User: A loop proline sits beside a patch of hydrophobic strand residues on MliC, the membrane-bound lysozyme inhibitor of c-type lysozyme from Mesorhizobium sp. J18. How does this 65-residue minibinder meet that site?

Target: MAVILLSACVASTETAQDGAQPRFATYSCDDGTEMTVEAVQDKVHVVGPHGTEVELPASPPTQRSRYGTPPYALVIEGTEALWMVSGEVPVTCNR

Starting binder: NNMSRIARLRSIVILMQPIVKILRKAGLSKEEIKSIAKERIKELAPDDAEIRDIAINLIYDYINQ

Computed backbone of the complex, before any changes:
């Protein structure tokens, strides 16, 4: 039985680029709500917990892990996210 | 401990918001409150510069309101 290096089945790496932040993601939040985040150019369109709908720029502009326009902020780290509305308890969300 | 970075960031924010409120009531200026908050956040996350930077910016936005 010859082992062939031509295991093209191993080259099935179409998922290669990641577990990176998808262009559109739905999060389940710890307060029982849902949040959706969609990348739109340099911003994210967020439908937040309790139905808040906003577009948030990267802040600072060169950082892809934090988005915000007061009073709203969104921090994304891996499959986790932190949603903030100023003066309210921050909400942890997971995808 | 086993706290995720997001959970850690949330804990810092939850701690810092009431501190900012107290300092405002005490009559400190925004710049004074920012300086105090920055030092406190450095104490809370001495091992993770990225978490410190994110937390500082979140709390500065809160202070500026």
């Amino acid at each position: 039985m010859a082992v062939i290096l031509l295991s093209a089945c191993v080259a099935s790496t179409e998922t290669a680029q990641d577990g990176a932040q998808p262009r559109f993601a739905t999060y389940s939040c710890d307060d029982g709500t849902e949040m959706t985040v969609e990348a739109v150019q340099d911003k994210v369109h967020v439908v937040g917990p309790h139905g808040t709908e906003v577009e948030l720029p990267a802040s600072p502009p060169t950082q892809r892990s934090r988005y915000g326009t007061p009073p709203y902020a969104l921090v994304i780290e891996g499959t986790e996210a932190l949603w903030m509305v100023s003066g309210e308890v921050p909400v942890t969300c997971n995808r | 401990n086993n706290m995720s970075r997001i959970a850690r960031l949330r804990s810092i924010v939850i701690l810092m918001q009431p501190i900012v409120k107290i300092l405002r009531k005490a009559g400190l200026s925004k710049e004074e409150i920012k300086s105090i908050a920055k030092e406190r956040i450095k104490e809370l996350a001495p091992d993770d510069a990225e978490i410190r930077d994110i937390a500082i910016n979140l709390i500065y936005d809160y202070i500026n309101q």

Advisor: The binder's first helix lays Ile6, Leu9, Val13 and Ile14 across the target's Val75, Leu82, Met84 and Pro90, with support from its third helix. Binder Ser4 and Arg5 meet target Glu80 and Glu77, respectively. Every structure and effect here is computed, with no lab measurement behind it.

User: Where does the S4H and R5H mutant land relative to the start?

Advisor: Below it, in the prediction. Binder Ser4 hydrogen-bonds to target Glu80, and Arg5 forms a salt bridge with target Glu77. Histidines may replace these poorly, but the mutant cannot be placed reliably, so its contacts are unknown.

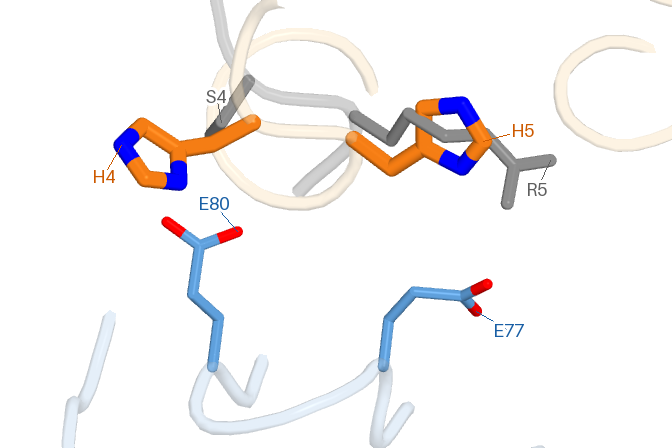
S4H and R5H by target Glu77 and Glu80, with old side chains gray, new ones orange and target residues blue. Dashes in these pictures mark polar contacts in a single prediction; the description keeps to bonds found in a majority of the models.

User: Do A26K and Y62F make this a better binder?

Advisor: Yes, they are predicted to, and this mutant becomes the current lead. Binder position 26 has no stable contact either way. Tyr62 rests against target Ser86, whereas Phe62 only grazes Ser86 and Gly87, and binder Gln65 leaves target Pro71. These contacts don't explain the gain.

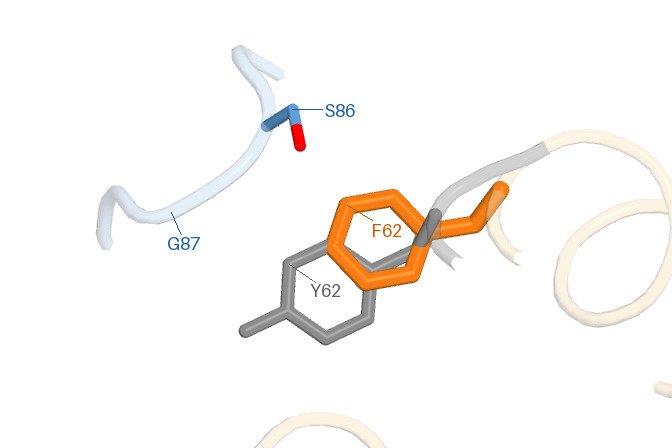
Y62F beside target Ser86 and Gly87.

User: Do R5T and F62I bring stronger binding than the current lead's?

Advisor: No, predicted binding about matches it, so neither is kept. Binder Thr5 still touches target Glu77 without the salt bridge, and Ile62 brushes target Met84 and Ser86. The bridge may be dispensable, though a new hydrogen bond from binder Gln65 to Ser86 could be compensating.

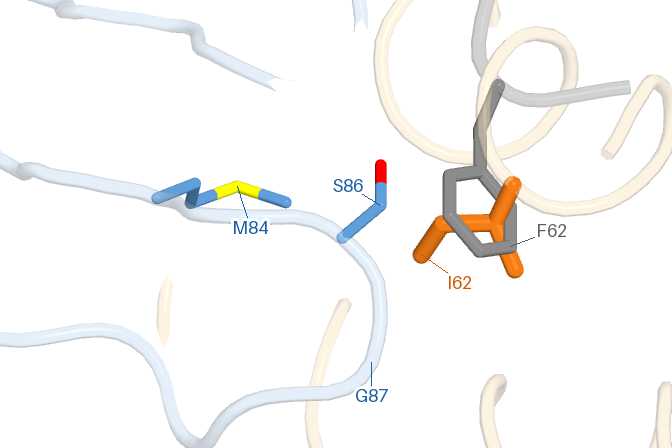
F62I with target Met84, Ser86 and Gly87.

User: What happens to binding with I6T and R10K?

Advisor: It is predicted to deteriorate. Binder Ile6 nestles among target Val75, Glu77, Glu80, Ala81 and Leu82; the smaller threonine keeps Leu82 and hydrogen-bonds to Glu80. Lys10 trades arginine's bond to the target's Pro90 backbone for one to Thr92. Lost hydrophobic packing is a plausible cause, though neither substitution is isolated.

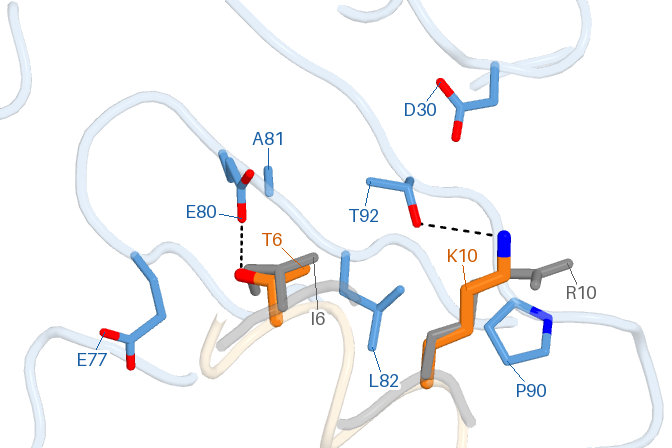
I6T and R10K among target Glu77, Glu80, Leu82, Pro90 and Thr92.

User: Where does S4Q land relative to the current lead?

Advisor: Far below it, as modelled. Glutamine can hydrogen-bond too, but is perhaps too long to reproduce serine's link from the binder's opening loop to target Glu80. No dependable bound arrangement emerges to confirm that.

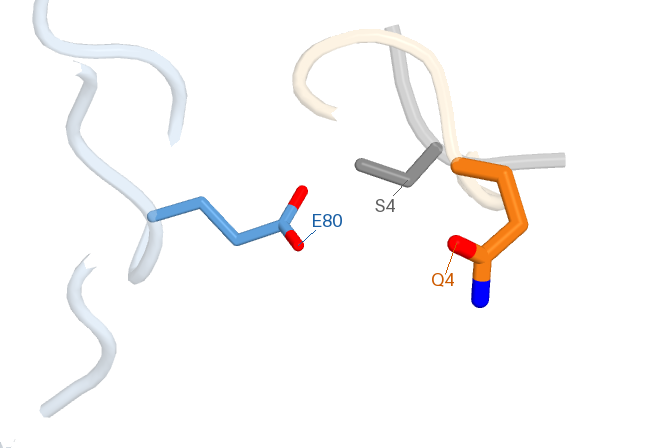
S4Q laid onto the earlier design's pose, by target Glu80.

User: Does L9A make it a better binder?

Advisor: No, a much worse one is predicted. Binder Leu9 covers target Val75 and Leu82 from the first helix, and alanine's methyl group probably cannot fill that space. The mutant's placement is too uncertain to read new contacts.

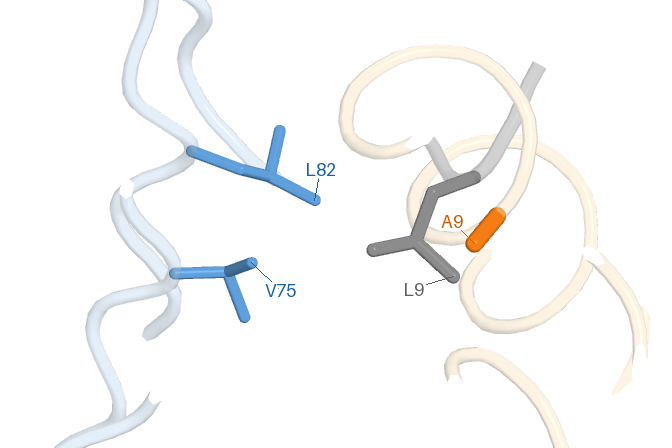
L9A laid onto the earlier design's pose, by target Val75 and Leu82.

User: Do S4H and I6N bring about stronger binding?

Advisor: No, computed binding weakens. Binder His4 loses the hydrogen bond to target Glu80. Asn6 makes its own, but puts a polar amide against the target's nonpolar Val75 and Leu82, while binder Leu9 shifts from Val75 to Met84. Either substitution could be responsible.

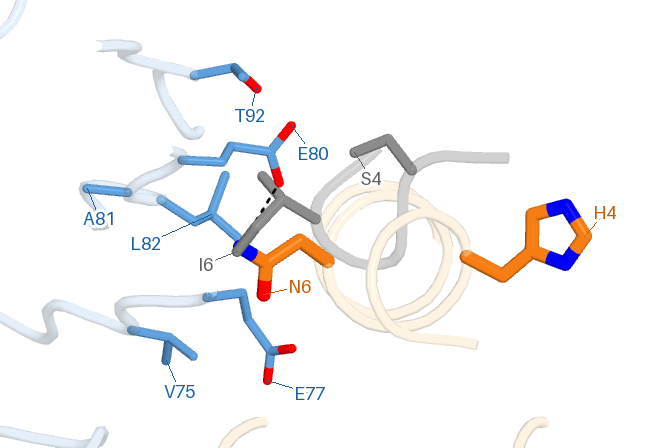
I6N and S4H near target Val75, Glu77, Glu80 and Leu82.

User: What happens when the binder carries S4A?

Advisor: Binding is expected to deteriorate. Alanine removes only the serine hydroxyl, and the bond to target Glu80 disappears with no other contact changing. That suggests the hydrogen bond itself matters.

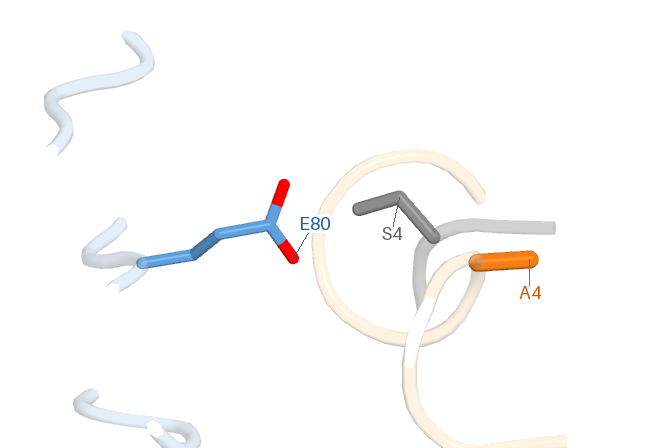
S4A beside target Glu80.

User: Where does the Q17D and F62Q mutant land?

Advisor: Below the current lead, by prediction. Binder Gln17 skims the target loop around Gly87 and Glu88, while Asp17 has no lasting contact, perhaps because it is shorter and shares Glu88's charge. Gln62 only grazes target Ser86, and its share of the loss is unknown.

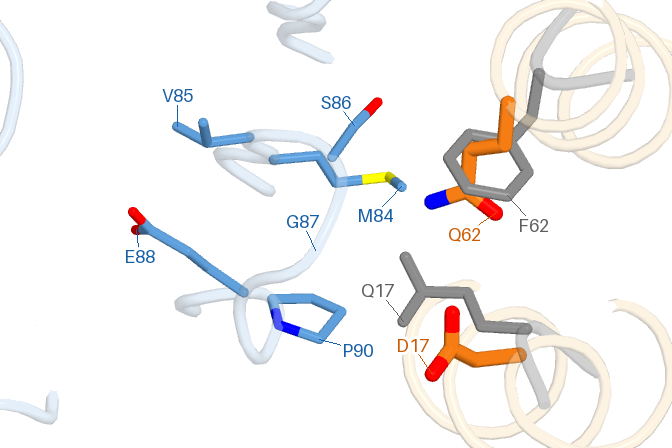
Q17D and F62Q along target Met84 to Glu88 and Pro90.

User: Does F62H make this a better binder?

Advisor: No, it is predicted to be little different, and Phe62 stays. The histidine settles against target Gly68 and Ala73 instead of brushing Ser86 and Gly87, so closer contact from this end of the third helix need not help.

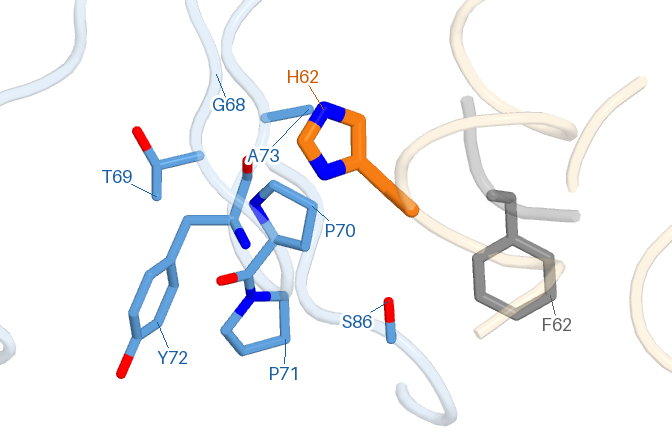
F62H with target Gly68 to Ala73 and Ser86.

User: Do E31S and F62V bring about stronger binding?

Advisor: Yes, stronger binding is predicted, and both join the current lead. Binder position 31, in the second helix, holds no contact before or after. Val62 lightly touches target Ser86, much as phenylalanine does. The contacts offer no explanation, and neither substitution can take the credit alone.

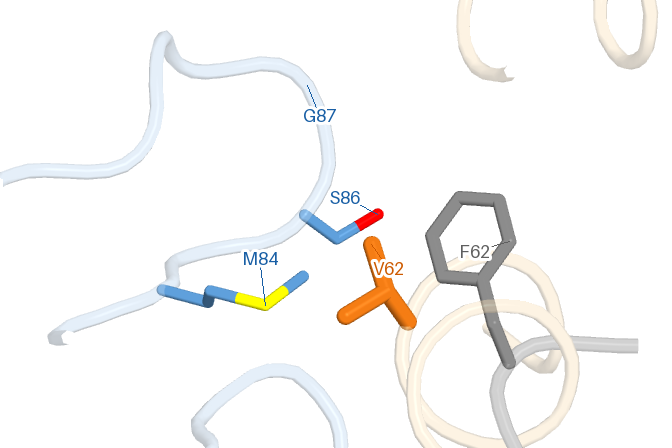
F62V near target Met84, Ser86 and Gly87.

User: What happens to binding with I51L?

Advisor: It is predicted to improve greatly, making this the current lead. Neither isoleucine nor leucine at this third-helix position keeps contact with the target, so contacts don't account for it. Leucine generally suits helices better and might steady the binder's fold, but that is an inference.

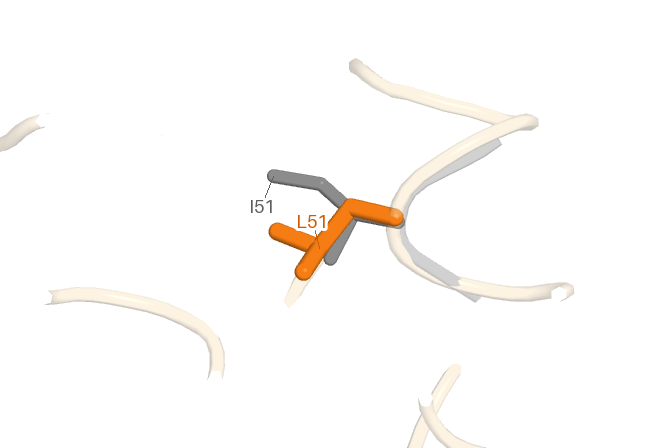
I51L, with no target residue close enough to draw.

User: Where does the S11L and E39K mutant land?

Advisor: On par with the current lead in the prediction, so it is set aside. Neither binder position engages the target, before or after. Elsewhere, binder Gln17 leans on target Gly87 and binder Glu50 no longer sits close to target Glu77, without evident benefit.

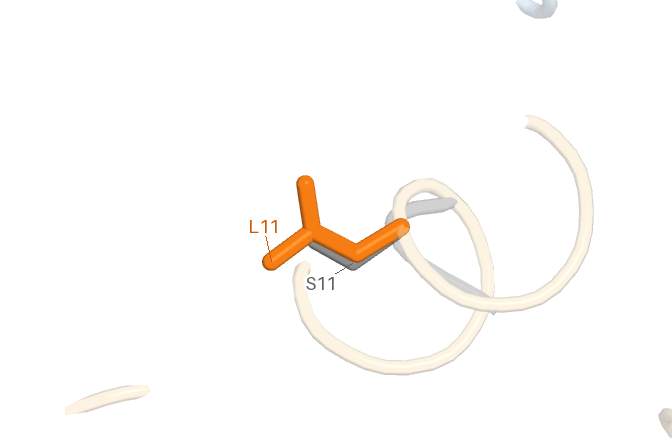
S11L, with no target residue within drawing range.

User: Does N64D make it a better binder?

Advisor: No, a worse one, as computed. Neither side chain contacts the target from the binder's closing loop. However, binder Asp53 loses the salt bridge it has with target Arg66 in the current lead, and Val62 leaves target Pro71 and Ala73. The added charge may unsettle the third helix indirectly.

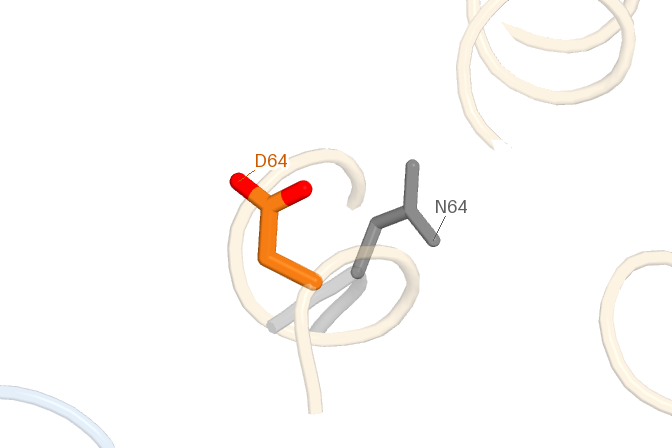
N64D, with no target residue near enough to show.

User: Do R10Y and E50K bring about stronger binding?

Advisor: No, modelled binding roughly matches the current lead, which stays. Binder Tyr10 still lies on target Leu82 and Pro90 but lacks arginine's backbone hydrogen bond. Lys50 turns a like-charge pairing with target Glu77 into a salt bridge, while binder Asp53 loses its own with target Arg66. Gains and losses may cancel.

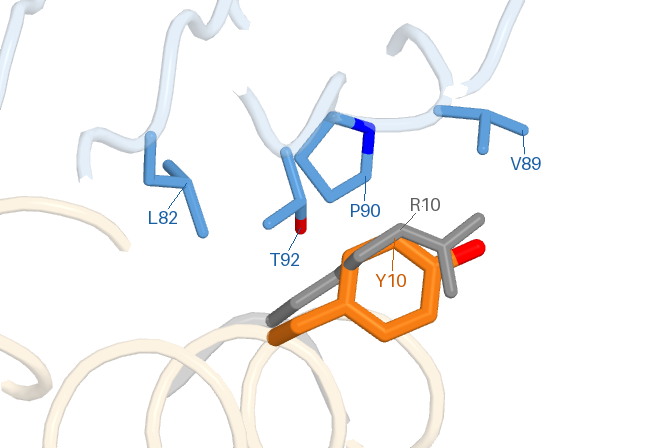
R10Y against target Leu82, Val89, Pro90 and Thr92.

User: What happens when the binder carries Q17M and K42D?

Advisor: Predicted binding deteriorates sharply. In the current lead, binder Gln17 hydrogen-bonds to the backbone of target Gly87 and Glu88. Methionine lacks that amide and rests on Pro90 instead. This could explain the drop, although the charge reversal at binder position 42, which has no stable target contact, may contribute.

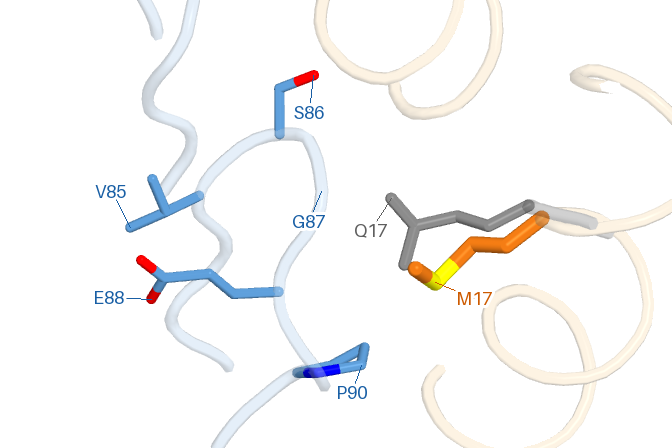
Q17M beside target Val85 to Glu88 and Pro90.

User: Where does the S4R and I14L mutant land?

Advisor: Far below the current lead, as predicted. Binder Arg4 forms a salt bridge with target Glu80, and Leu14 keeps isoleucine's contact with target Pro90, yet the third helix loses contacts with target Arg66 and Pro71. Arginine's bulk may shift the binder, though I14L could also be at fault.

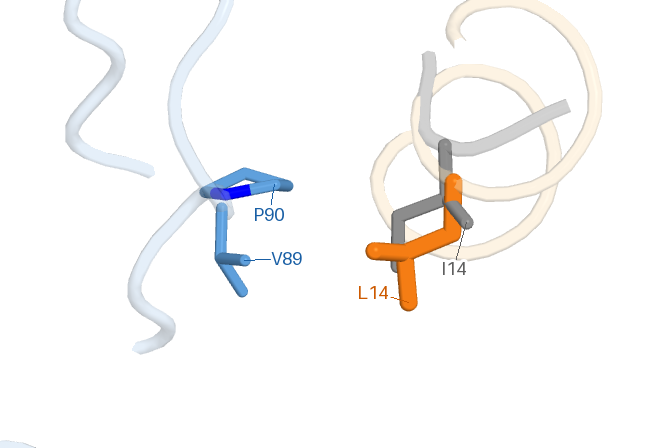
I14L next to target Val89 and Pro90.

User: Do R5N and E50K make this a better binder?

Advisor: No, a far worse one is expected. Binder Asn5 holds target Glu77 by a hydrogen bond in place of a salt bridge, and Lys50 finds no partner this time. Binder Gln17 also loses target Gly87, and Val62 loses target Pro71 and Ala73. Since R5T and E50K each appear in mutants that stay level, the cause may be asparagine itself or the combination.

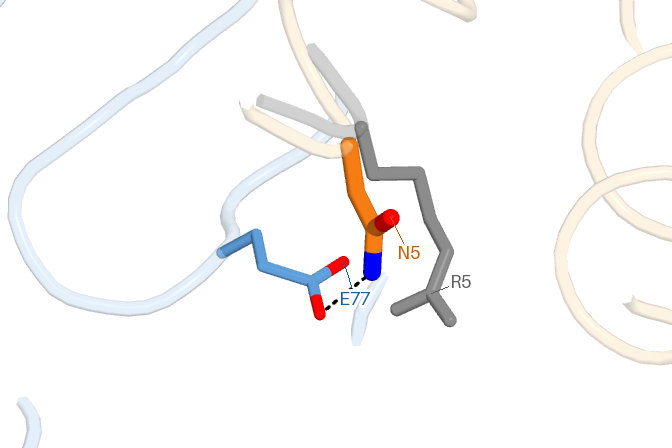
R5N beside target Glu77.

User: Do L9V and Q17E bring about stronger binding?

Advisor: No, predicted binding weakens greatly. The binder's shorter Val9 reaches target Leu82 but no longer Val75, echoing the concern with L9A. Glu17 keeps a modelled backbone bond to target Gly87 but loses Glu88, and a carboxylate is a poor stand-in for a donating amide. Both substitutions may contribute.

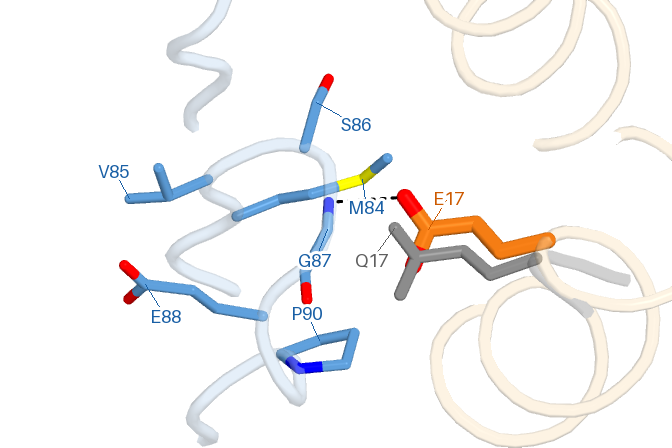
Q17E along target Met84 to Glu88 and Pro90.

User: Which design comes out best overall?

Advisor: The one carrying A26K, E31S, I51L and Y62V, which is predicted to bind far better than the start. Of these residues, only Val62 has stable contact with the target.

Final binder: NNMSRIARLRSIVILMQPIVKILRKKGLSKSEIKSIAKERIKELAPDDAELRDIAINLIYDVINQ

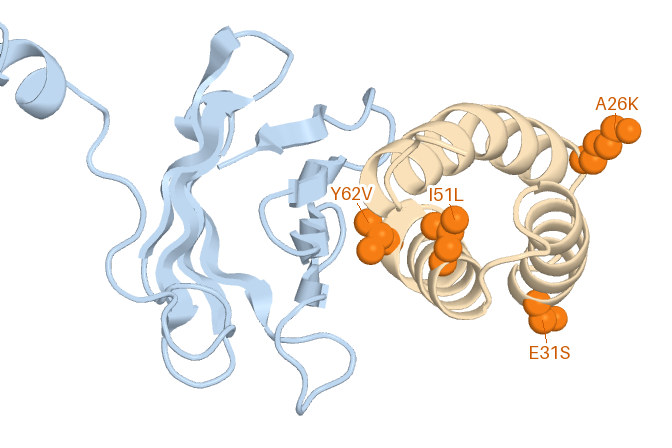
The final complex, with the target pale blue, the binder pale orange and side chains that differ from the start as orange spheres.

User: What does this target want from a binder?

Advisor: The predictions favor a hydrophobic center with well-fitted polar edges. Binder Ile6 and Leu9 cover target Val75 and Leu82, and mutants with smaller or polar residues there all fare worse. Binder Val13 and Ile14 cover target Pro90, while Ile54, Leu58 and Ile63 extend the nonpolar face over target Val75 and Met84.

At the edges, they favor a small hydroxyl at binder position 4 for target Glu80, and a neutral amide at 17 for the backbone of target Gly87 and Glu88. Binder Arg5 and Asp53 pair with target Glu77 and Arg66, and Arg10 bonds to the target's Pro90 backbone, though each link is also missing from a mutant that stays level. Binder position 62 accepts several side chains, with valine in the best design, and leucine is preferred to isoleucine at 51 despite making no stable target contact.

The predictions argue against replacing binder Ser4, even to gain a salt bridge, against shrinking Ile6 or Leu9, against giving up the Gln17 amide, and against aspartate at position 64.